The target is competence protein ComFB from Bacillus subtilis.

Target sequence: MLVNSKEIVMKELLDRYMDQLHMACTCQVCQNDVLALSLNKVSPSYVTDFKKIAYTKAELVDKQKNTAMLVILAESAAVVSESPSDLCQTKQEEAFIN

Starting antibody Fv, numbered sequentially along each chain: VH: QVQLVQSGAEVKKPGASVKVSCKASGYTFTGYYINWVRQAPRQGLEWMGMIDAGDGSTRYAQKFKDRVTMTRDTSTSTVYMELSSLRSEDTAVYYCARMTKIYPLFYFRYWGQGTLVTVSS VL: DIVMTQTPLSLSVTPGQPASISCRSSESLVDSDGFNFLYWYLHKPGQPPQLLIYLVSFRASGVPDRFSGSGSGTDFTLKISRVEAEDVGVYYCMQTFSYPYTFGGGTKVEIK

Folding the sequences together gives this model.
């Protein structure tokens, strides 16, 4: 199988730092928008060895060398919070109430 | 097109107060902090404090704590900084600056144009 | 309060030559995740300060790549690889590691 390991690492960073990112909405649509913006700003890292993905994921999330990726993630969270997609579940719920 | 537009220059006498406004546009006002920074003639930059535009909470540098009050009006997206008991050493350009609440992005990217406050007798 | 000490106080640089500015903090600026809360601003007369570098080494949008930052802990450096006329002004380091936020005393850069 072919996997971009940056997707796995970025998702782990999002999950770990969710509370500190102060996202206006944390619905799955908003999370996916943050991940997409972030992943489009990093170089991909494709792997075919599933065991390397599991080991790399655990090691990379805990390492200081992920600071650049966390900055990118935080900047993407700011963008999405200012302009959530029309598909955002909080935005959809507010439209029905109003 | 984030924009911070400050009120105009002021001339005050010692002992008076001044209230400088900072009107924000182009973003969700309540989602950010507004910081105030000043520069006296021939001196460096000095942080005075900040206000959370969302809940109105403040933090002041100890030097100004007894004389500064920061407020905001969410209906006009405007922050105010009031400095009382003015002295000649309070003559400076006063800037407002926006800061995100998002870890680790605690820096001042967007600034108002500055407001000159002159304190003279 | 964290004291930020900049050296030199001024630089006179031949156009096209490199410049280097030092900033030292009285306390470490690094947090548990490895971020150093250290920033560089350029202040030109008649304009508000302009963010150049955030978190030691990240260039703000629109800032030319001749500007670079480095350092960690208490020692930080801003480098301009080739100084141009538009780079004239006063450079300030700043920390947001702890309250109150503090600036360095500034380094004036001039073309000679």
């Amino acid at each position: 199988m072919l996997v971009n390991s940056k997707e796995i690492v970025m998702k782990e960073l999002l999950d770990r730092y969710m509370d500190q990112l102060h996202m206006a909405c944390t619905c799955q649509v908003c999370q996916n928008d943050v991940l997409a913006l972030s992943l489009n700003k990093v170089s991909p890292s494709y792997v075919t060895d599933f065991k390397k993905i599991a080991y790399t994921k655990a090691e990379l999330v805990d390492k200081q060398k992920n600071t650049a990726m966390l900055v990118i993630l935080a900047e993407s969270a700011a963008v999405v919070s200012e302009s959530p997609s029309d598909l955002c579940q909080t935005k959809q719920e507010e439209a029905f109430i109003n | 097109q984030v924009q911070l537009v400050q009120s105009g220059a002021e001339v005050k006498k010692p002992g008076a107060s001044v209230k400088v406004s900072c009107k924000a546009s182009g973003y969700t006002f309540t989602g950010y902090y507004i910081n105030w920074v000043r520069q006296a003639p021939r001196q460096g930059l000095e942080w005075m404090g900040m206000i959370d535009a969302g809940d109105g909470s403040t933090r002041y540098a100890q030097k100004f704590k007894d004389r500064v009050t920061m407020t905001r009006d969410t209906s006009t997206s405007t922050v105010y900084m009031e400095l009382s008991s003015l002295r000649s050493e309070d003559t400076a350009v006063y800037y407002c600056a926006r800061m995100t609440k998002i870890y680790p992005l605690f820096y001042f990217r967007y600034w108002g144009q500055g407001t000159l406050v002159t304190v003279s007798s | 309060d964290i004291v930020m000490t900049q050296t030199p106080l001024s630089l006179s640089v031949t156009p096209g030559q490199p410049a280097s500015i030092s900033c030292r903090s009285s306390e470490s600026l690094v947090d548990s995740d490895g971020f150093n809360f250290l920033y560089w601003y350029l202040h030109k007369p008649g304009q508000p300060p302009q963010l150049l570098i955030y978190l030691v080494s990240f260039r703000a949008s629109g800032v030319p790549d001749r500007f670079s930052g480095s350092g960690s802990g208490t020692d930080f450096t801003l480098k301009i690889s080739r100084v141009e006329a538009e780079d004239v002004g006063v450079y300030y380091c700043m920390q947001t590691f702890s309250y109150p936020y503090t600036f360095g005393g500034g380094t004036k850069v001039e073309i000679k």

None of these binders has been made or assayed; all structures and binding effects are predictions.

## Variant 1: heavy 28, 32 and 107

Together, heavy T28->N, Y32->G and Y107->N are predicted to impair binding, so the starting design remains the current lead. Heavy T28 and Y32 originally hydrogen-bond to target E82. The asparagine at 28 bonds instead to the backbone of target S81, while positions 32 and 107 make no lasting contact. A new salt bridge from heavy R98 to target E82 apparently fails to compensate.

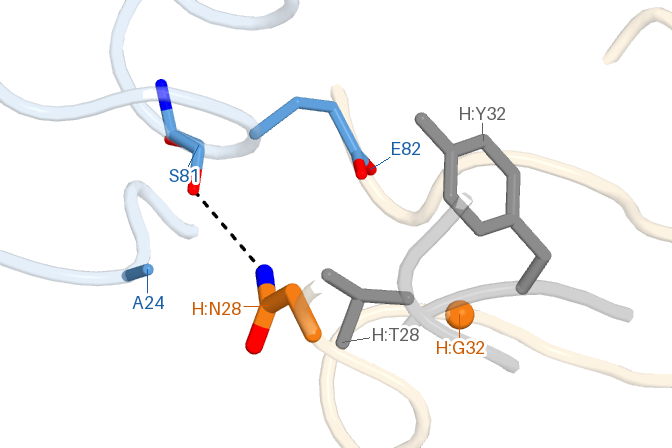
Heavy T28->N and Y32->G near target S81 and E82, with old side chains gray, new ones orange and target residues blue. The close-ups each come from a single predicted structure, whose polar contacts are dashed; the text counts only contacts that most of the models share.

## Variant 2: light 35

Light F35->V ranks slightly higher and becomes the current lead. The CDR-L1 phenylalanine covers target T67, L70 and V71, whereas valine only grazes T67 and L70. Neighbours may make up for the missing ring: heavy Y103 and P104 now meet target L70, and light Y54 reaches target V71.

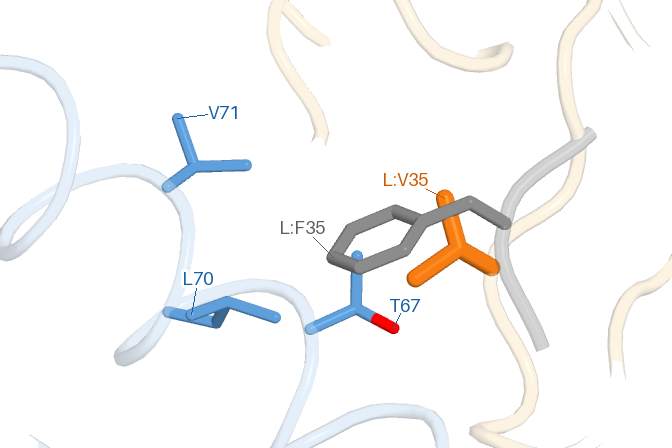
Light F35->V beside target T67, L70 and V71.

## Variant 3: light 58

Light F58->Y leaves predicted affinity about the same and is not kept. This CDR-L2 ring retains target V71 but releases T67 and A68. Changes elsewhere may cancel out: target E82, for example, trades its hydrogen bonds with heavy T28 for a salt bridge with heavy R98.

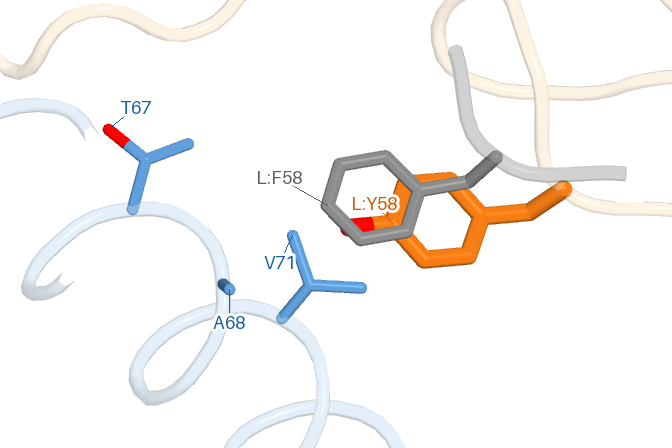
Light F58->Y beside target T67, A68 and V71.

## Variant 4: heavy 102 and light 35

Heavy I102->A with the reversion light V35->F is predicted to improve binding, and both are carried forward. In CDR-H3, alanine keeps isoleucine's contact with target L21 but gives up A74 and A78. The restored light-chain ring again covers target T67, L70 and V71. Since this design differs from the start only at heavy 102, alanine appears preferable to isoleucine there, perhaps because the loop settles more easily with less bulk.

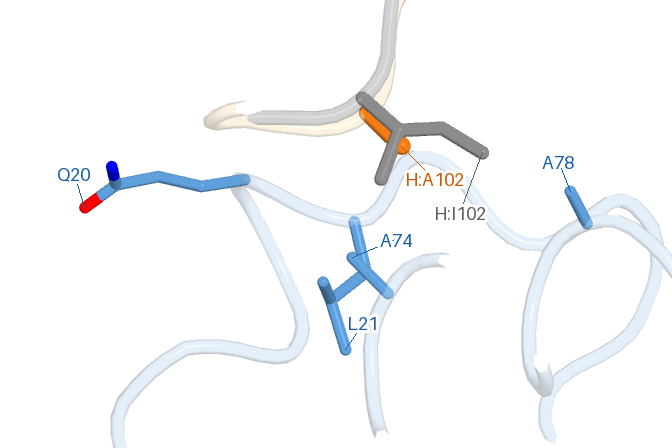
Heavy I102->A among target L21, A74 and A78.

## Variant 5: light 58

On this background, light F58->Y comes out slightly ahead in the prediction and is adopted. Tyrosine stays against target V71 and loses A68, while heavy Y103 regains its packing against target Q20. The added hydroxyl shows no hydrogen bond to the target, so the small benefit, absent in variant 3, may be indirect.

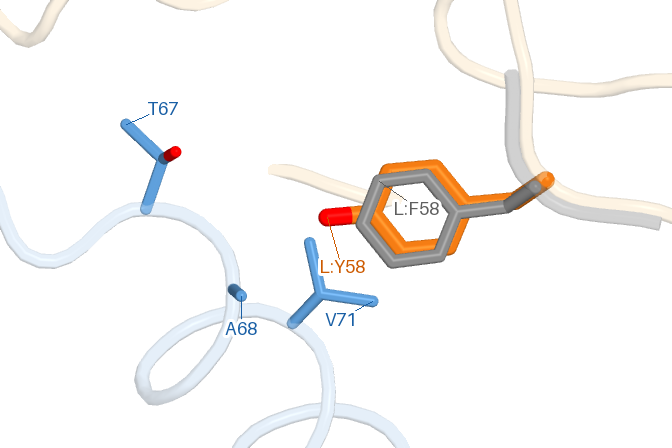
Light F58->Y with target T67, A68 and V71.

## Variant 6: light 35

Repeating light F35->V sharply decreases predicted affinity, and phenylalanine stays. Valine again only skims target T67 and L70. This time light D33 also loses its hydrogen bond to target Y17 and pairs with target R16. Unlike variant 2, this design carries heavy A102 and light Y58; one possibility is that the interface tolerates a small residue at heavy 102 or light 35, but not at both.

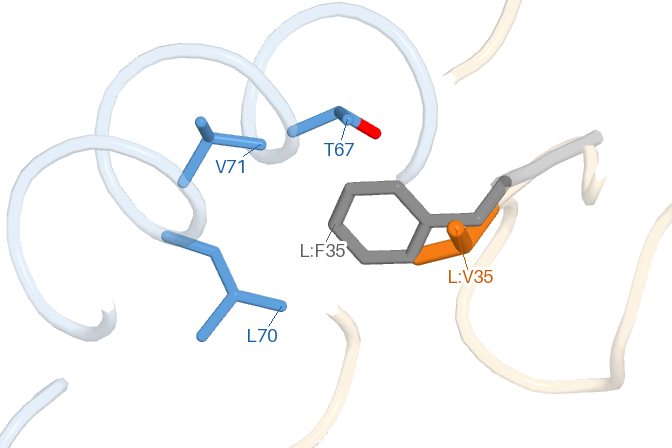
Light F35->V with target T67, L70 and V71.

## Variant 7: heavy 54 and 102, light 31

The combination of heavy G54->D, heavy A102->T and light D31->N ranks slightly higher and becomes the current lead. Threonine keeps the contact with target L21, hydrogen-bonds to its backbone and reaches target A74. Its hydroxyl and methyl suit a site offering both polar backbone and nonpolar side chains. Heavy 54 and light 31 have no stable target contact before or after, making threonine a plausible, though unproven, source of the gain.

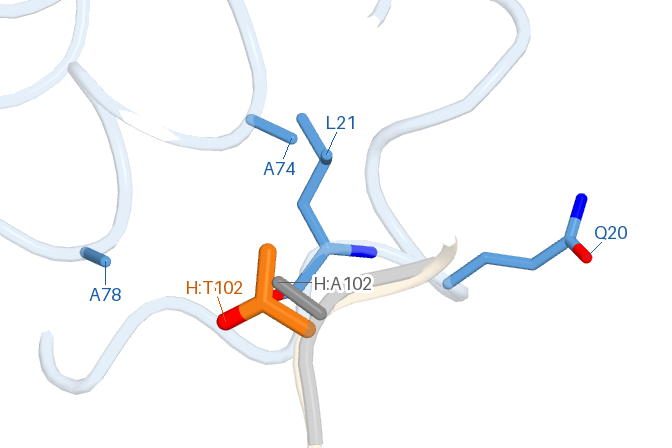
Heavy A102->T among target Q20, L21, A74 and A78.

## Variant 8: heavy 102 and 103

With heavy T102->S and Y103->F, the design is expected to be a weaker binder and is set aside. Serine preserves the bond to the backbone of target L21 but, lacking the methyl, loses A74. Phenylalanine reproduces tyrosine's contacts with target Y17, Q20 and L70, while light F35 slips off target V71. Thinner packing may explain the decline, although the missing tyrosine hydroxyl could also matter.

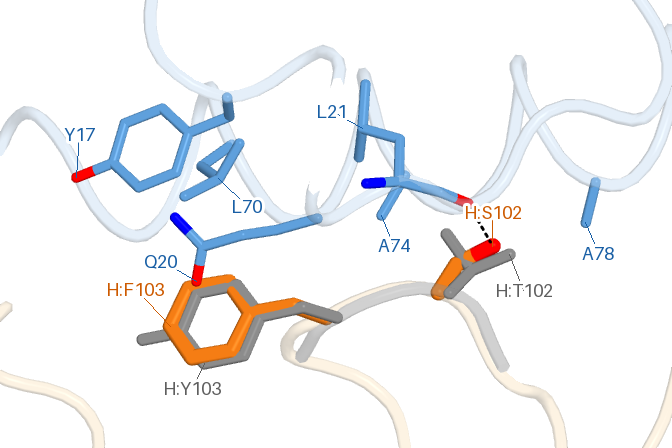
Heavy T102->S and Y103->F near target Y17, Q20, L21, L70 and A74.

## Variant 9: heavy 107 and light 58

Heavy Y107->P with light Y58->F comes out behind in the prediction, and neither is kept. In the current lead, heavy Y107 lies against target E75 and hydrogen-bonds to it. Proline does neither and may also constrain CDR-H3, though heavy R109 now pairs with that glutamate. Light F58 still touches target V71, but it undoes the mutation of variant 5 and may share the cost.

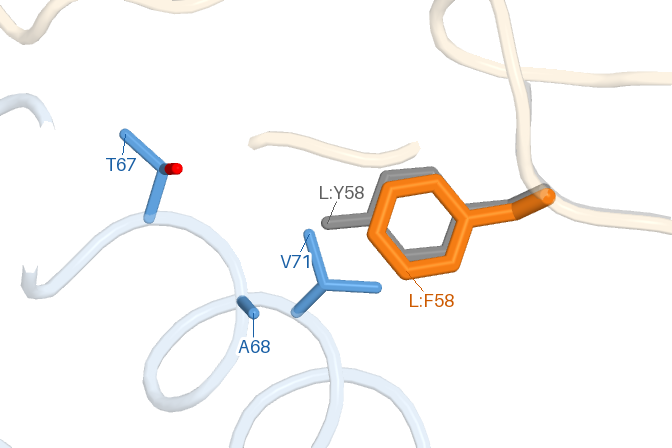
Light Y58->F beside target T67, A68 and V71.

## Variant 10: light 58

Light Y58->M is predicted to impair binding, so tyrosine remains. Methionine only brushes target V71, where the ring rests firmly, and no other contact changes. A flat, rigid side chain probably covers this helix surface better than a flexible one.

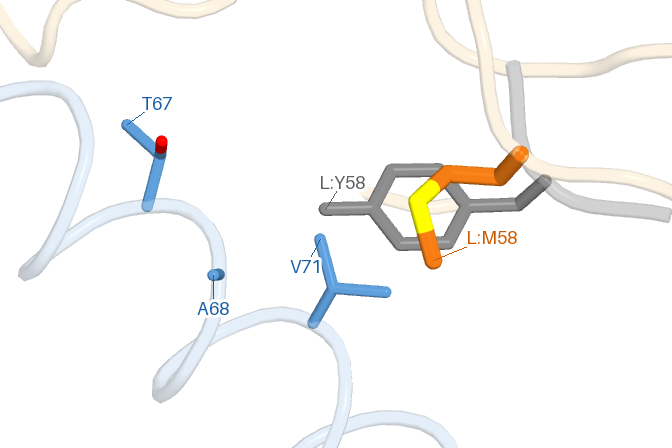
Light Y58->M beside target T67, A68 and V71.

## Variant 11: heavy 103 and 105

Heavy Y103->F with L105->G ranks far lower and is discarded. In the current lead, heavy Y103 contacts target Y17, Q20 and L70, and heavy L105 lies across target A74 and E75. The mutant cannot be placed reliably, so its contacts are unknown. Because phenylalanine preserves the interface contacts in variant 8, suspicion falls on glycine, which removes a nonpolar side chain and loosens the backbone.

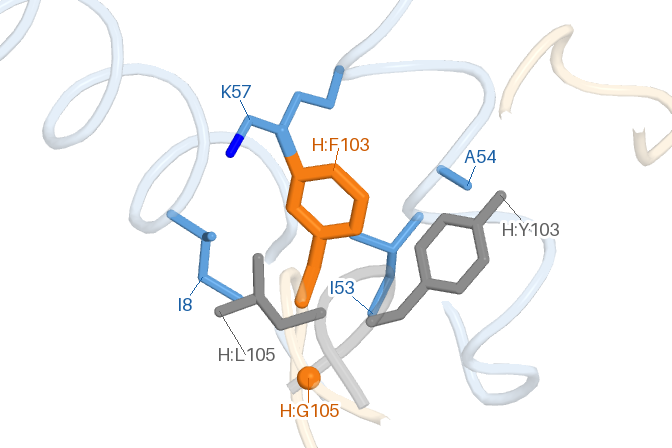
Heavy Y103->F and L105->G, with the previous binder overlaid on the new pose and target I8, I53, A54 and K57 drawn.

## Variant 12: heavy 102, light 34 and 35

Predicted affinity decreases with heavy T102->M, light G34->N and light F35->L, leaving the current lead unchanged. Methionine reaches target L21, A77 and A78 but lacks threonine's hydrogen bond. Leucine holds target T67 without L70 or V71, and asparagine, like the glycine it replaces, makes only glancing contact. Either the lost bond or the reduced hydrophobic cover could be responsible.

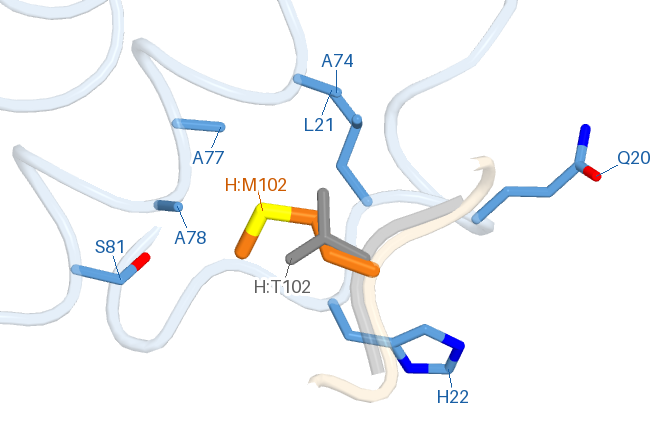
Heavy T102->M among target L21, A74, A77 and A78.

## Variant 13: light 35 and 58

Light F35->S with Y58->R is expected to give a much weaker binder and is not retained. Arginine keeps the contact with target V71 and adds a salt bridge to E75, but small, polar serine scarcely reaches target T67 and L70. Hydrogen bonds from heavy Y107 to target E75 and from light D33 to target Y17 also vanish. The new charge pair seems insufficient to offset these losses.

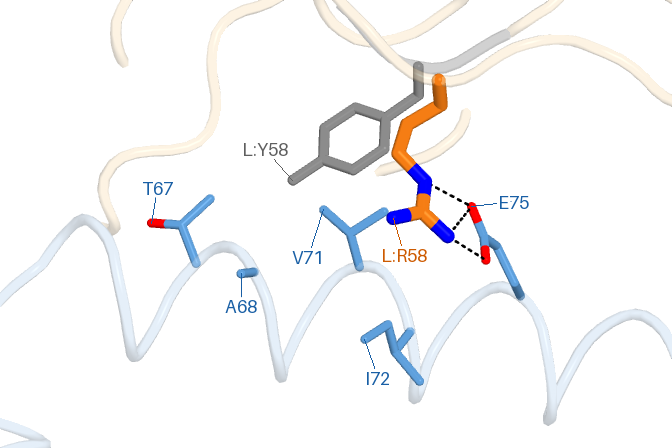
Light Y58->R near target A68, V71 and E75.

## Variant 14: light 33

Light D33->Y comes out far behind in the prediction, so aspartate stays. Its carboxylate accepts a hydrogen bond from target Y17, whereas the bulkier tyrosine lies against target Q64. Heavy Y103 loses its contact with target Y17 as well, suggesting that the aspartate helps position that ring against CDR-H3.

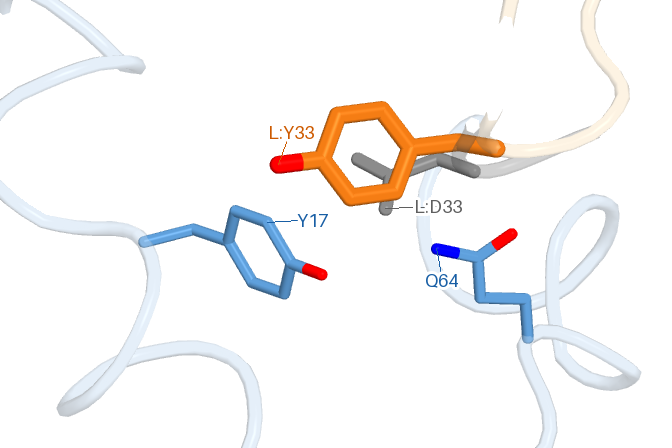
Light D33->Y with target Y17 and Q64.

## Variant 15: light 58

Light Y58->T ranks lower and is dropped. Threonine appears too short to reach target V71 as tyrosine does. Light D33 meanwhile exchanges its hydrogen bond with target Y17 for a salt bridge with target K63. As with methionine, removing the ring carries a predicted cost.

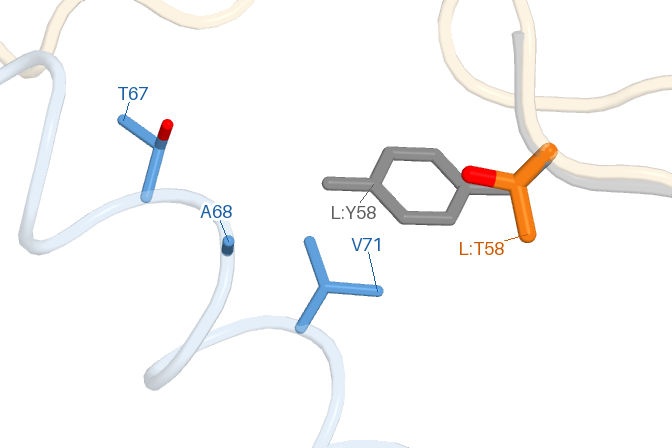
Light Y58->T beside target T67, A68 and V71.

## Variant 16: heavy 106 and light 30

Predicted affinity increases slightly with heavy F106->G and light V30->L, and both enter the current lead. Neither position, in CDR-H3 and CDR-L1 respectively, engages the target consistently before or after. The contacts therefore do not explain the gain.

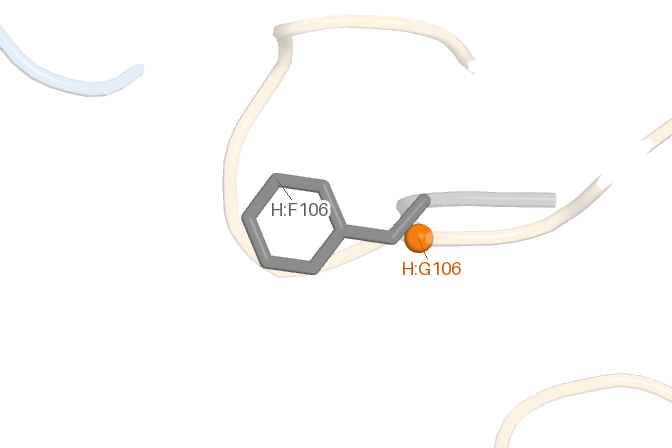
Heavy F106->G, with no target residue near enough to be drawn.

## Variant 17: heavy 103 and 105

Heavy Y103->E with L105->K is predicted to impair binding severely, and the current lead stands. Charged side chains replace the ring against target Y17, Q20 and L70 and the leucine over target A74 and E75. No dependable binding geometry emerges, plausibly because burying charges on this largely nonpolar surface is costly.

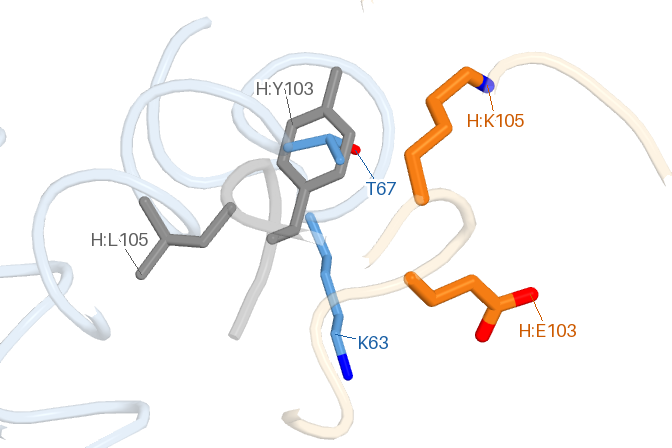
Heavy Y103->E and L105->K, with the previous binder overlaid on the new pose and target K63 and T67 drawn.

## The resulting design

Variant 16 is the best overall and ranks far above the start, with moderate confidence in its predicted interface. It carries heavy G54->D, I102->T and F106->G, and light V30->L, D31->N and F58->Y.

Final sequence: VH: QVQLVQSGAEVKKPGASVKVSCKASGYTFTGYYINWVRQAPRQGLEWMGMIDADDGSTRYAQKFKDRVTMTRDTSTSTVYMELSSLRSEDTAVYYCARMTKTYPLGYFRYWGQGTLVTVSS VL: DIVMTQTPLSLSVTPGQPASISCRSSESLLNSDGFNFLYWYLHKPGQPPQLLIYLVSYRASGVPDRFSGSGSGTDFTLKISRVEAEDVGVYYCMQTFSYPYTFGGGTKVEIK

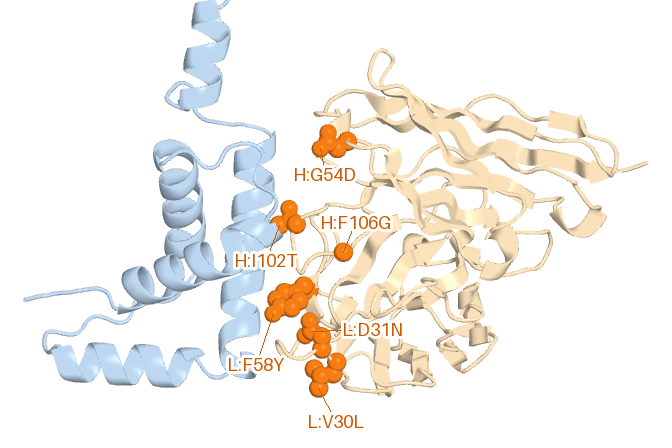
The whole final complex, with the target pale blue, the binder pale orange and side chains that differ from the start as orange spheres.

The predictions favor close nonpolar cover of target L21, L70, V71 and A74, bordered by hydrogen bonds. In the heavy chain, this means a compact residue at 102, such as threonine bonding to the backbone of target L21, with tyrosine at 103 and leucine at 105. In the light chain, it means phenylalanine at 35, at least when heavy 102 is small, and an aromatic ring at 58 over target V71. The favored polar contacts join light D33 to target Y17, heavy Y107 and light framework Y54 to target E75, and heavy Y32 and R98 to target E82.

The predictions disfavor tyrosine at light 33 and loss of the ring at light 58. On the less direct evidence of combined mutations, they also disfavor glycine at heavy 105, charges at heavy 103 and 105, and removal of the tyrosines at heavy 32 and 107. A new salt bridge does not appear to repay the loss of this packing and hydrogen bonding.